# Antibody substitutions against a bacterial inorganic diphosphatase

The target, a bacterial inorganic diphosphatase: MIKVFIQDEAGSYDRNLHNEKTLEYKSTFRISRPYPYPYGFIIGTSAEDKDNVDCYVITNERLKTGTIVECEPIGLLEQVEDGEVDHKILAVIPGEDSELGEGLLEVFRDFISHVLGKRASVGRLLPREAALRHIQAFRDA

The starting antibody Fv, with its heavy (H:) and light (L:) chains each numbered sequentially: VH: QVQLQESGPGLVKPSQTLSLTCTVSAYSFTSDYDWNWIRQHPGKGLEWIGYITYSGFTVYNPSLKSRVTISRDTSKNQFSLKLSSVTAADTAVYYCARTDVEDGRSSWGQGTTLTVSS VL: DIQMTQSPSSLSASVGDRVTITCRASQNIHKFLAWYQQKPGKVPKPLIYSASSLDSGVPSRFSGSGSGTDFTLTISSLQPEDVATYFCHQYIRYPFTFGAGTKLELK

Here is the predicted structure of the unmutated complex.
Amino acid sequence: MIKVFIQDEAGSYDRNLHNEKTLEYKSTFRISRPYPYPYGFIIGTSAEDKDNVDCYVITNERLKTGTIVECEPIGLLEQVEDGEVDHKILAVIPGEDSELGEGLLEVFRDFISHVLGKRASVGRLLPREAALRHIQAFRDA
Amino acid sequence: QVQLQESGPGLVKPSQTLSLTCTVSAYSFTSDYDWNWIRQHPGKGLEWIGYITYSGFTVYNPSLKSRVTISRDTSKNQFSLKLSSVTAADTAVYYCARTDVEDGRSSWGQGTTLTVSS
Amino acid sequence: DIQMTQSPSSLSASVGDRVTITCRASQNIHKFLAWYQQKPGKVPKPLIYSASSLDSGVPSRFSGSGSGTDFTLTISSLQPEDVATYFCHQYIRYPFTFGAGTKLELK
Repeated sequence: MIKVFIQDEAGSYDRNLHNEKTLEYKSTFRISRPYPYPYGFIIGTSAEDKDNVDCYVITNERLKTGTIVECEPIGLLEQVEDGEVDHKILAVIPGEDSELGEGLLEVFRDFISHVLGKRASVGRLLPREAALRHIQAFRDA
Repeated sequence: QVQLQESGPGLVKPSQTLSLTCTVSAYSFTSDYDWNWIRQHPGKGLEWIGYITYSGFTVYNPSLKSRVTISRDTSKNQFSLKLSSVTAADTAVYYCARTDVEDGRSSWGQGTTLTVSS
Repeated sequence: DIQMTQSPSSLSASVGDRVTITCRASQNIHKFLAWYQQKPGKVPKPLIYSASSLDSGVPSRFSGSGSGTDFTLTISSLQPEDVATYFCHQYIRYPFTFGAGTKLELK
């Protein structure tokens, strides 16, 4: 189980920046595609004063900005941005299921390519074990 | 059983670009694996250089990323390493290796010696 | 970067001895540690993955233990063919890194 702070709402063109340690709202700017799923960051993964690990919550539930949701990791989206590794966790709400497949990968490729363009590349959807290893790498002490 | 075989020129002059190829047999590139380059210095041990995935996605060691390119040719079942602006410090045995994304288990090539000398 | 410190850098032991080699990570790597055996002129051969799981075909006299920052490779009864250099390797955090190795020789 992980706790995800919901930063950006599914269907929204707004990216809502927050201080990732204090959870205080900072600013909002518009992006070129609506978020396909709720998006935020995992509480307690900002080791060495870096930003927390980012997470998409694969759900049809409406999750509002500022909400903390308990989720189950199911996979890892490989991503590099500006030459730096920036993989994203994929999670579901407890009791919900989702399949990691090419359809889901295409949703993220379309979104990320339009929002970030050539600054980002998207790799694979990796299984739960890779996601758990990635979270563990960045867990706060 | 997957088999990996490195090939390259053996000797490269300083400031040139070294270029190595890993030929993969008995197995095709799939999403379950990372396809790595690793080198072994006589005095410094083993150093991970980076990997490429079946889709061409790459991750590099930050210490080398300004000089390194890993690429693939799926039609030949090969992946390659280029390292620019070489010096004597790049003299090493170079290995290609496949690692499993879930458990980290690996299969290695036999290695090829690359010497940088004037 | 996560530094991997092996001890000792070399050791000598007799056939039948119990041999232990240690590896310390500079920060928590949980169980994401591998051990490799390298004989002179040969490629590193995988022995252990996930800190304690034996790779295919590895003799049962080899075992690994530990988690977090402190890890041990054990050979319960040294055989002549175990003369080699042993490396630990972390694969949780980029860049992946190796220990400097422990050279094991016969007395």

All structures and effects described here come from computational prediction, and none has been measured.

## The target's helix and strands

L:I92, in CDR-L3, packs against R133, Q136 and A137 on a target helix. What happens when L:I92L replaces it with its isomer?

The mutant is predicted to bind worse than the starting design, which remains the reference. It has no reliable pose from which to read contacts. Isoleucine branches one carbon nearer the backbone than leucine, so shape may matter here as well as hydrophobicity.

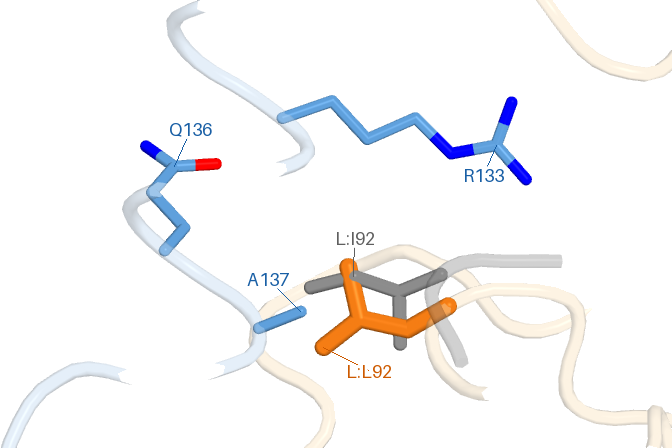
L:I92L beside target R133, Q136 and A137, with the old side chain in gray, the new one in orange and target residues in blue. Throughout, dashed lines are the polar contacts of just the one model drawn; only those that persist from model to model count as bonds in the text.

H:Y33, in CDR-H1, makes a backbone hydrogen bond with R124 on a target strand. How does H:Y33V fare?

It is a poorer predicted binder, and its placement is uncertain. Valine retains the backbone atoms, so that bond alone does not explain the result. The ring may help hold the loop in shape.

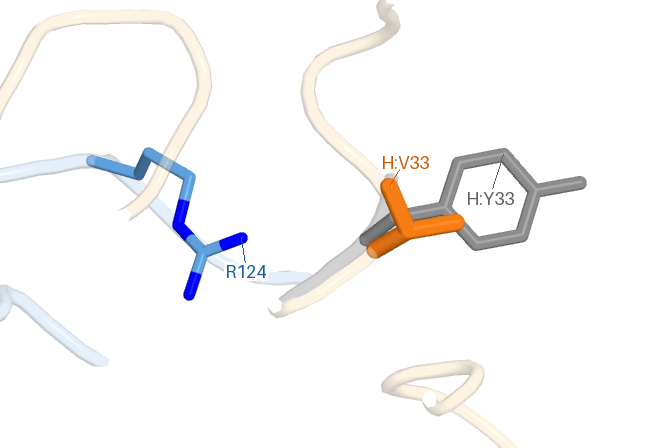
H:Y33V with target R124.

In CDR-H2, H:Y51 grazes target E78 and H87, while H:F57 lies across E78, Q79, V80, H87 and S121 to G123. What does H:Y51H/H:F57I do?

Predicted binding is worse, with no dependable pose. Isoleucine probably covers this broad patch less well than a flat ring, but the two substitutions cannot be judged separately.

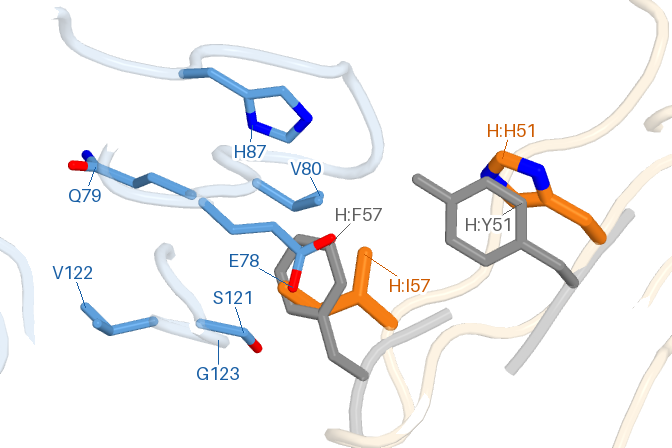
H:Y51H/H:F57I with target E78, Q79, V80, H87 and S121 to G123.

H:T53, also in CDR-H2, rests against target R124. What follows from the larger side chain of H:T53W?

This mutant is predicted to bind far worse and cannot be placed with confidence. Tryptophan can stack on arginine, but a site that holds threonine probably lacks room for it.

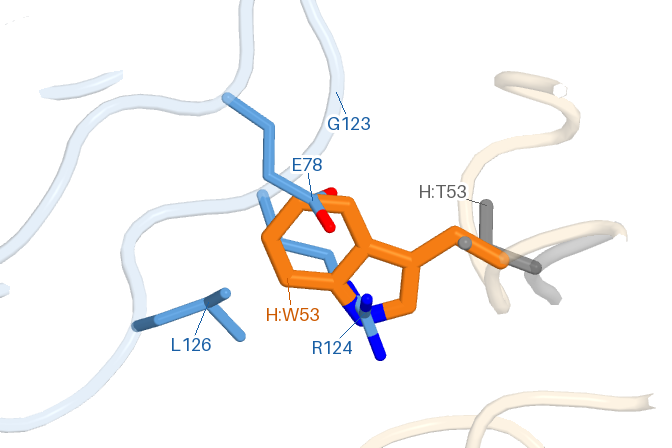
H:T53W laid onto the earlier design's pose, with target E78, G123, R124 and L126.

Back at the helix, L:I92Y puts an aromatic ring where isoleucine meets R133, Q136 and A137. How does it compare with the reference?

It is a much poorer predicted binder, without a trustworthy pose. Together with the leucine result, this suggests a snug site that suits isoleucine's particular shape.

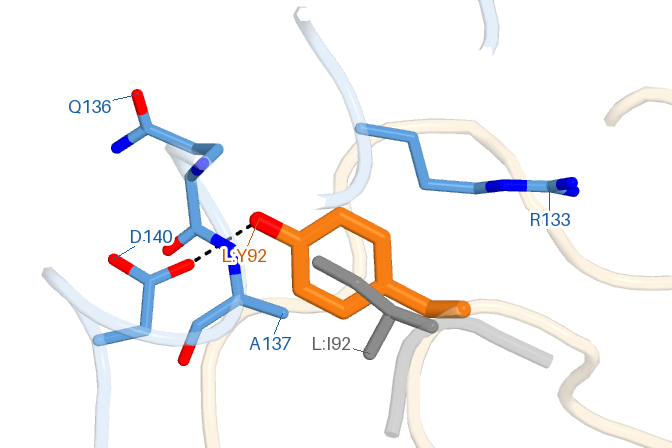
L:I92Y with target R133, Q136, A137 and D140.

H:V101, in CDR-H3, packs on target L126 and makes a backbone hydrogen bond with R133, a residue that L:I92 also touches along with Q136 and A137. What is the effect of H:V101D/L:I92A?

The pair is predicted to bind far worse, and no clear pose emerges. Aspartate would put a charge against leucine, and alanine would leave less surface against the helix. Either or both could be responsible.

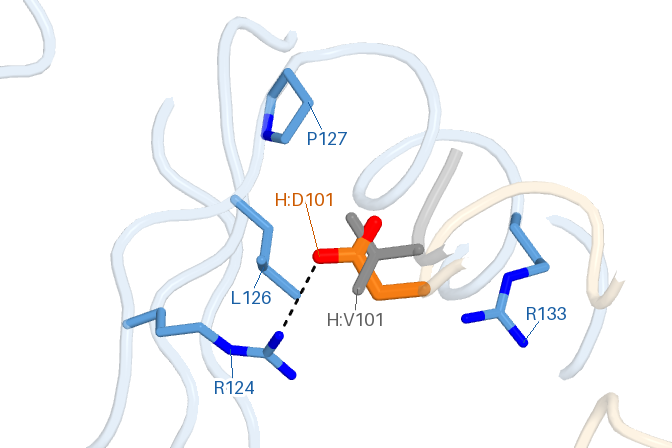
H:V101D with target R124, L126, P127 and R133.

H:V59, in CDR-H2, touches V85 in a target loop. What comes of lengthening it with H:V59M?

The result is a poorer predicted binder whose position is unresolved. A long, flexible methionine may fit this small contact less neatly than valine.

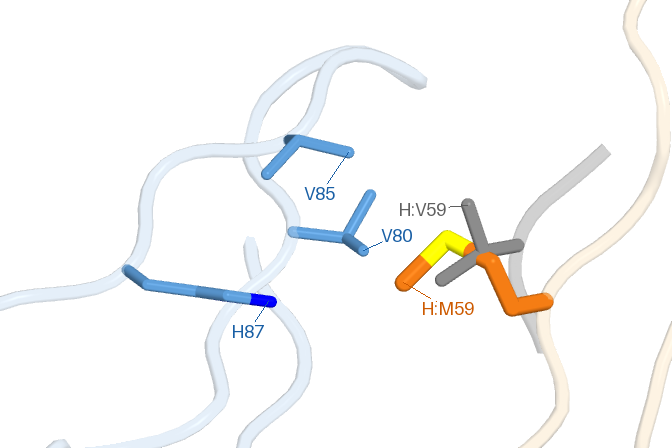
H:V59M with target V80, V85 and H87.

H:F57T changes only the ring that spans target E78 to V80, H87 and S121 to G123. How does a small polar residue do there?

It is predicted to bind worse, again with no reliable pose. Threonine probably leaves much of the patch uncovered. The starting design is still the reference.

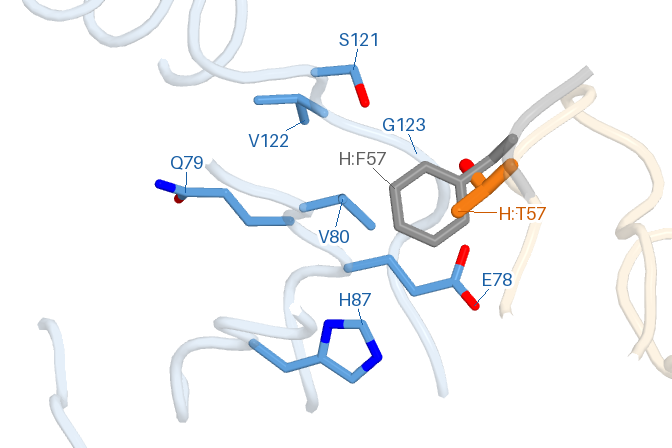
H:F57T with target E78, Q79, V80, H87 and S121 to G123.

## The light-chain side of the interface

L:F32, in CDR-L1, packs against R133 and Q136 of the target helix. What does the added hydroxyl of L:F32Y do?

This mutant is predicted to bind far better and becomes the reference. L:Y32 still packs on R133 and now hydrogen-bonds to E129 and Q136, while neighboring L:K31 gains a salt bridge with E129. Tyrosine probably suits the site because it keeps the ring and offers a partner to the helix's polar side chains.

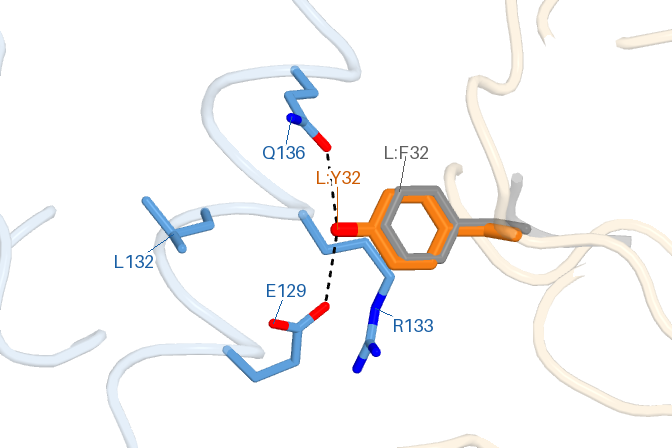
L:F32Y with target E129, L132, R133 and Q136.

H:S106, in CDR-H3, has no steady target contact. L:R93, in CDR-L3, packs on target F138 and sits near the like charge of K50. How does H:S106A/L:R93Y fare?

It is a far poorer predicted binder, with an uncertain pose. Removing a possible repulsion is evidently not enough. Tyrosine may fit badly, or the serine may support its own loop, and the pair cannot distinguish these explanations.

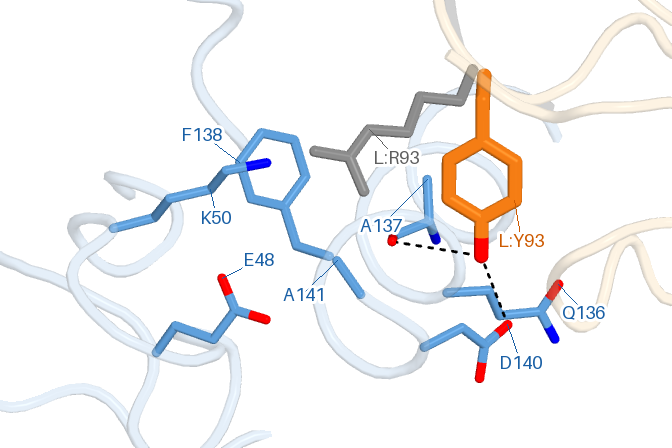
L:R93Y with target E48, K50, Q136 to F138, D140 and A141.

L:Y94, the next residue in CDR-L3, packs on target V85. What happens when L:Y94S removes its ring?

The mutant is predicted to bind better, so L:Y94S joins L:F32Y in the reference. Serine only brushes V85, and H:F57 no longer packs on H87. These reduced contacts do not explain the gain, though a smaller residue might let the rest of the interface settle more comfortably.

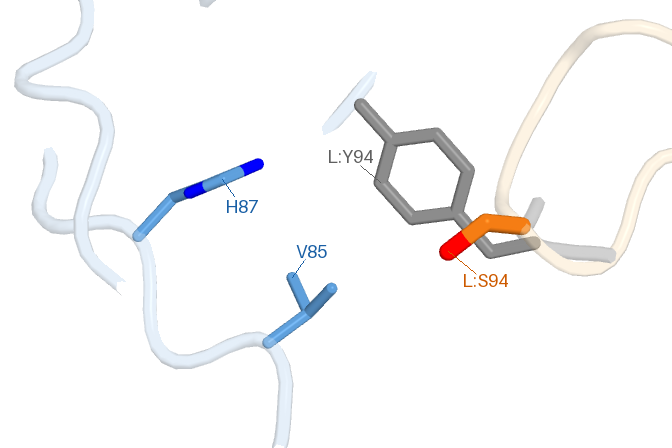
L:Y94S with target V85 and H87.

L:Y32 now hydrogen-bonds to target E129 and Q136 and packs on R133. What does L:Y32D, a negative charge near that arginine, bring?

It gives a much poorer predicted binder that cannot be confidently positioned. Aspartate lacks the ring shared by phenylalanine and tyrosine, is probably too short to reproduce tyrosine's bonds, and may repel E129.

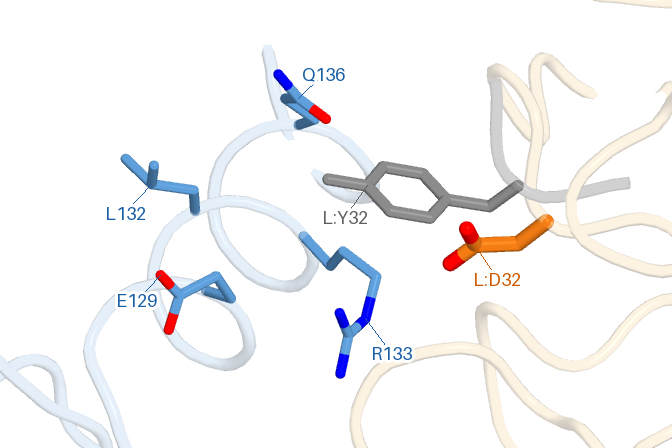
L:Y32D with target E129, L132, R133 and Q136.

## The heavy-chain loops and the helix contact

In the current reference, H:F57 covers target E78 to V80 and S121 to G123. How does adding a hydroxyl work here, in H:F57Y?

The mutant is predicted to bind far worse. Tyrosine gains a hydrogen bond to the backbone of V80 and keeps most of the packing, but loses Q79. Accommodating the hydroxyl may shift the ring from its preferred seat, so a new hydrogen bond need not be a net gain.

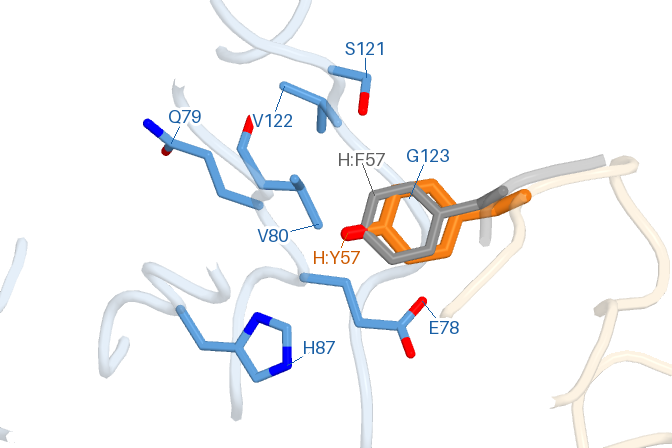
H:F57Y with target E78, Q79, V80, H87 and S121 to G123.

And what of H:F57W, which offers the same two stretches of strand a larger ring?

It too is a far poorer predicted binder. Tryptophan touches the same residues as phenylalanine, and H:V101 gains packing on P127. However, H:Y51 loses a hydrogen bond it makes to E78 in the reference, and H:D34 no longer sits near that residue's like charge. The extra bulk may displace the neighbors around E78. With smaller and larger replacements both faring worse, the site appears closely matched to phenylalanine.

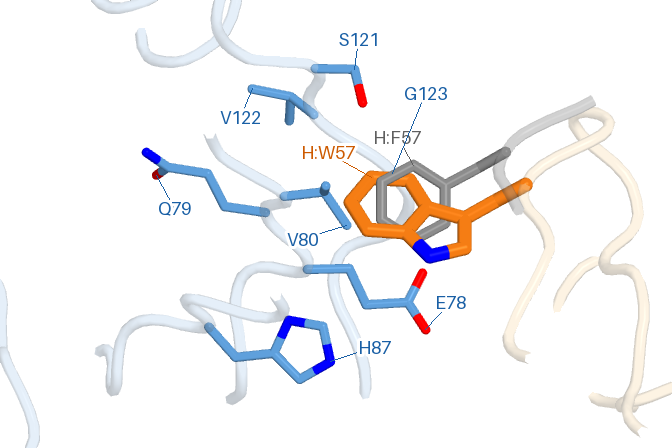
H:F57W with target E78, Q79, V80, H87 and S121 to G123.

H:D32, in CDR-H1, makes no steady contact with the target. What does removing its side chain with H:D32G do?

Predicted binding is essentially unchanged, and the reference keeps its aspartate. Glycine makes only a glancing contact with R124, which suggests that this side chain contributes little to the interface.

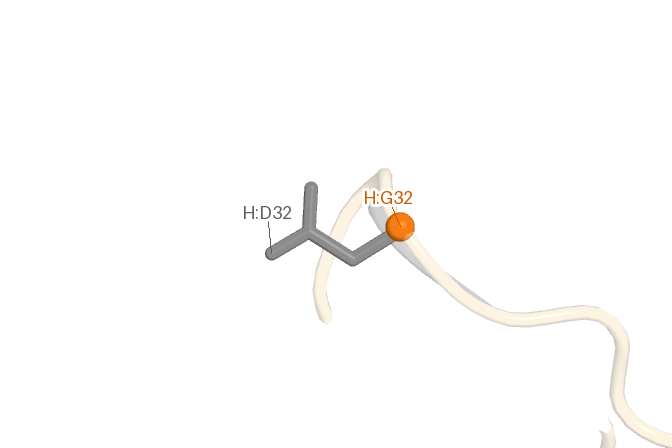
H:D32G, with no target residue close enough to be drawn.

L:I92 still packs on target R133, Q136 and A137. How does L:I92L fare now that L:Y32 and L:S94 are in place?

It is predicted to bind far worse than the reference. Leucine keeps only the A137 contact, although L:R93 gains a hydrogen bond to that residue's backbone. The lost packing on R133 and Q136 supports the inference that isoleucine's branching fits this helix.

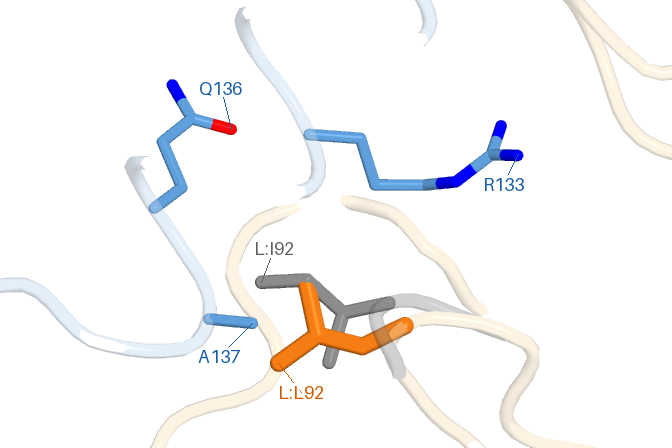
L:I92L with target R133, Q136 and A137.

H:S31, in CDR-H1, makes a backbone hydrogen bond with target R124, and H:T53 packs on the same arginine. What does H:S31D/H:T53V do?

This mutant is a better predicted binder and becomes the reference. H:D31 keeps the backbone bond and adds packing on R124, which H:V53 also touches. H:V101 gains contact with P127, while H:Y54 loses its packing on R124. Aspartate may complement the arginine's charge, though no new salt bridge appears. Valine, unlike tryptophan, preserves threonine's size and may suit the arginine's hydrocarbon stem. Neither substitution can be credited alone.

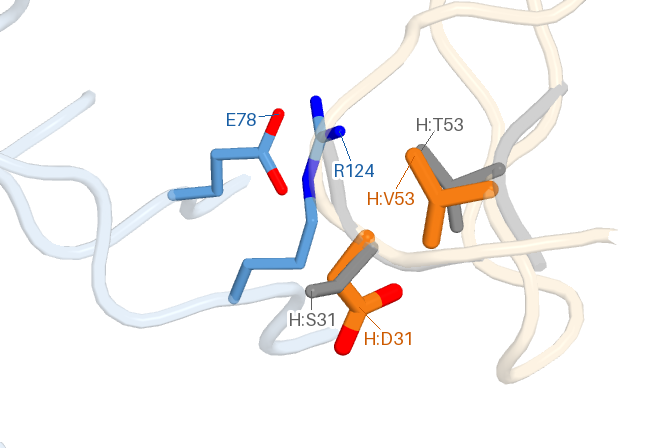
H:S31D/H:T53V with target E78 and R124.

## The whole interface

The best design carries H:S31D/H:T53V/L:F32Y/L:Y94S. It is predicted to bind far better than the start, with a confidently modelled interface.

Its sequence: VH: QVQLQESGPGLVKPSQTLSLTCTVSAYSFTDDYDWNWIRQHPGKGLEWIGYIVYSGFTVYNPSLKSRVTISRDTSKNQFSLKLSSVTAADTAVYYCARTDVEDGRSSWGQGTTLTVSS VL: DIQMTQSPSSLSASVGDRVTITCRASQNIHKYLAWYQQKPGKVPKPLIYSASSLDSGVPSRFSGSGSGTDFTLTISSLQPEDVATYFCHQYIRSPFTFGAGTKLELK

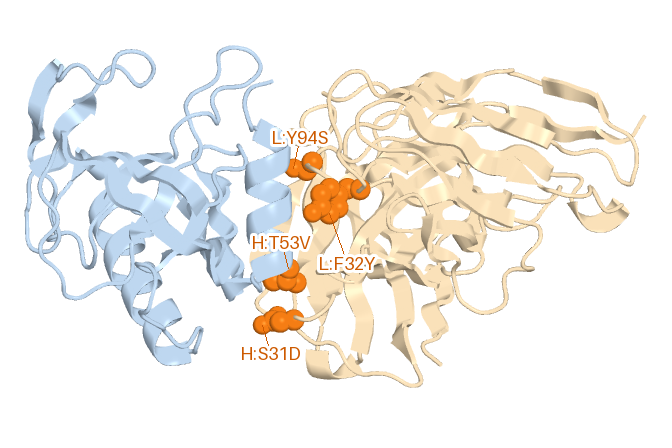
The final complex, with the target in pale blue, the binder in pale orange and the side chains that differ from the start as orange spheres.

On the target helix, the predictions favor tyrosine at L:32, packing on R133 and hydrogen-bonding to E129 and Q136, and isoleucine at L:92 against R133, Q136 and A137. On the strands they favor phenylalanine at H:57, across E78 to V80 and S121 to G123.

Around R124, they favor keeping H:Y33 and pairing aspartate at H:31 with a compact valine at H:53, while H:D34 supplies a salt bridge. H:V101 and H:E102 link the strand and helix regions through L126, P127 and backbone bonds with R133. Near V85, modest side chains do best: valine at H:59 and serine at L:94.

The predictions disfavor tryptophan at H:53, aspartate at L:32, and every replacement tried at H:57 and L:92, even chemically similar ones. Evidence for keeping H:Y51, H:V101 and L:R93 is weaker, because each changes only in a double mutant.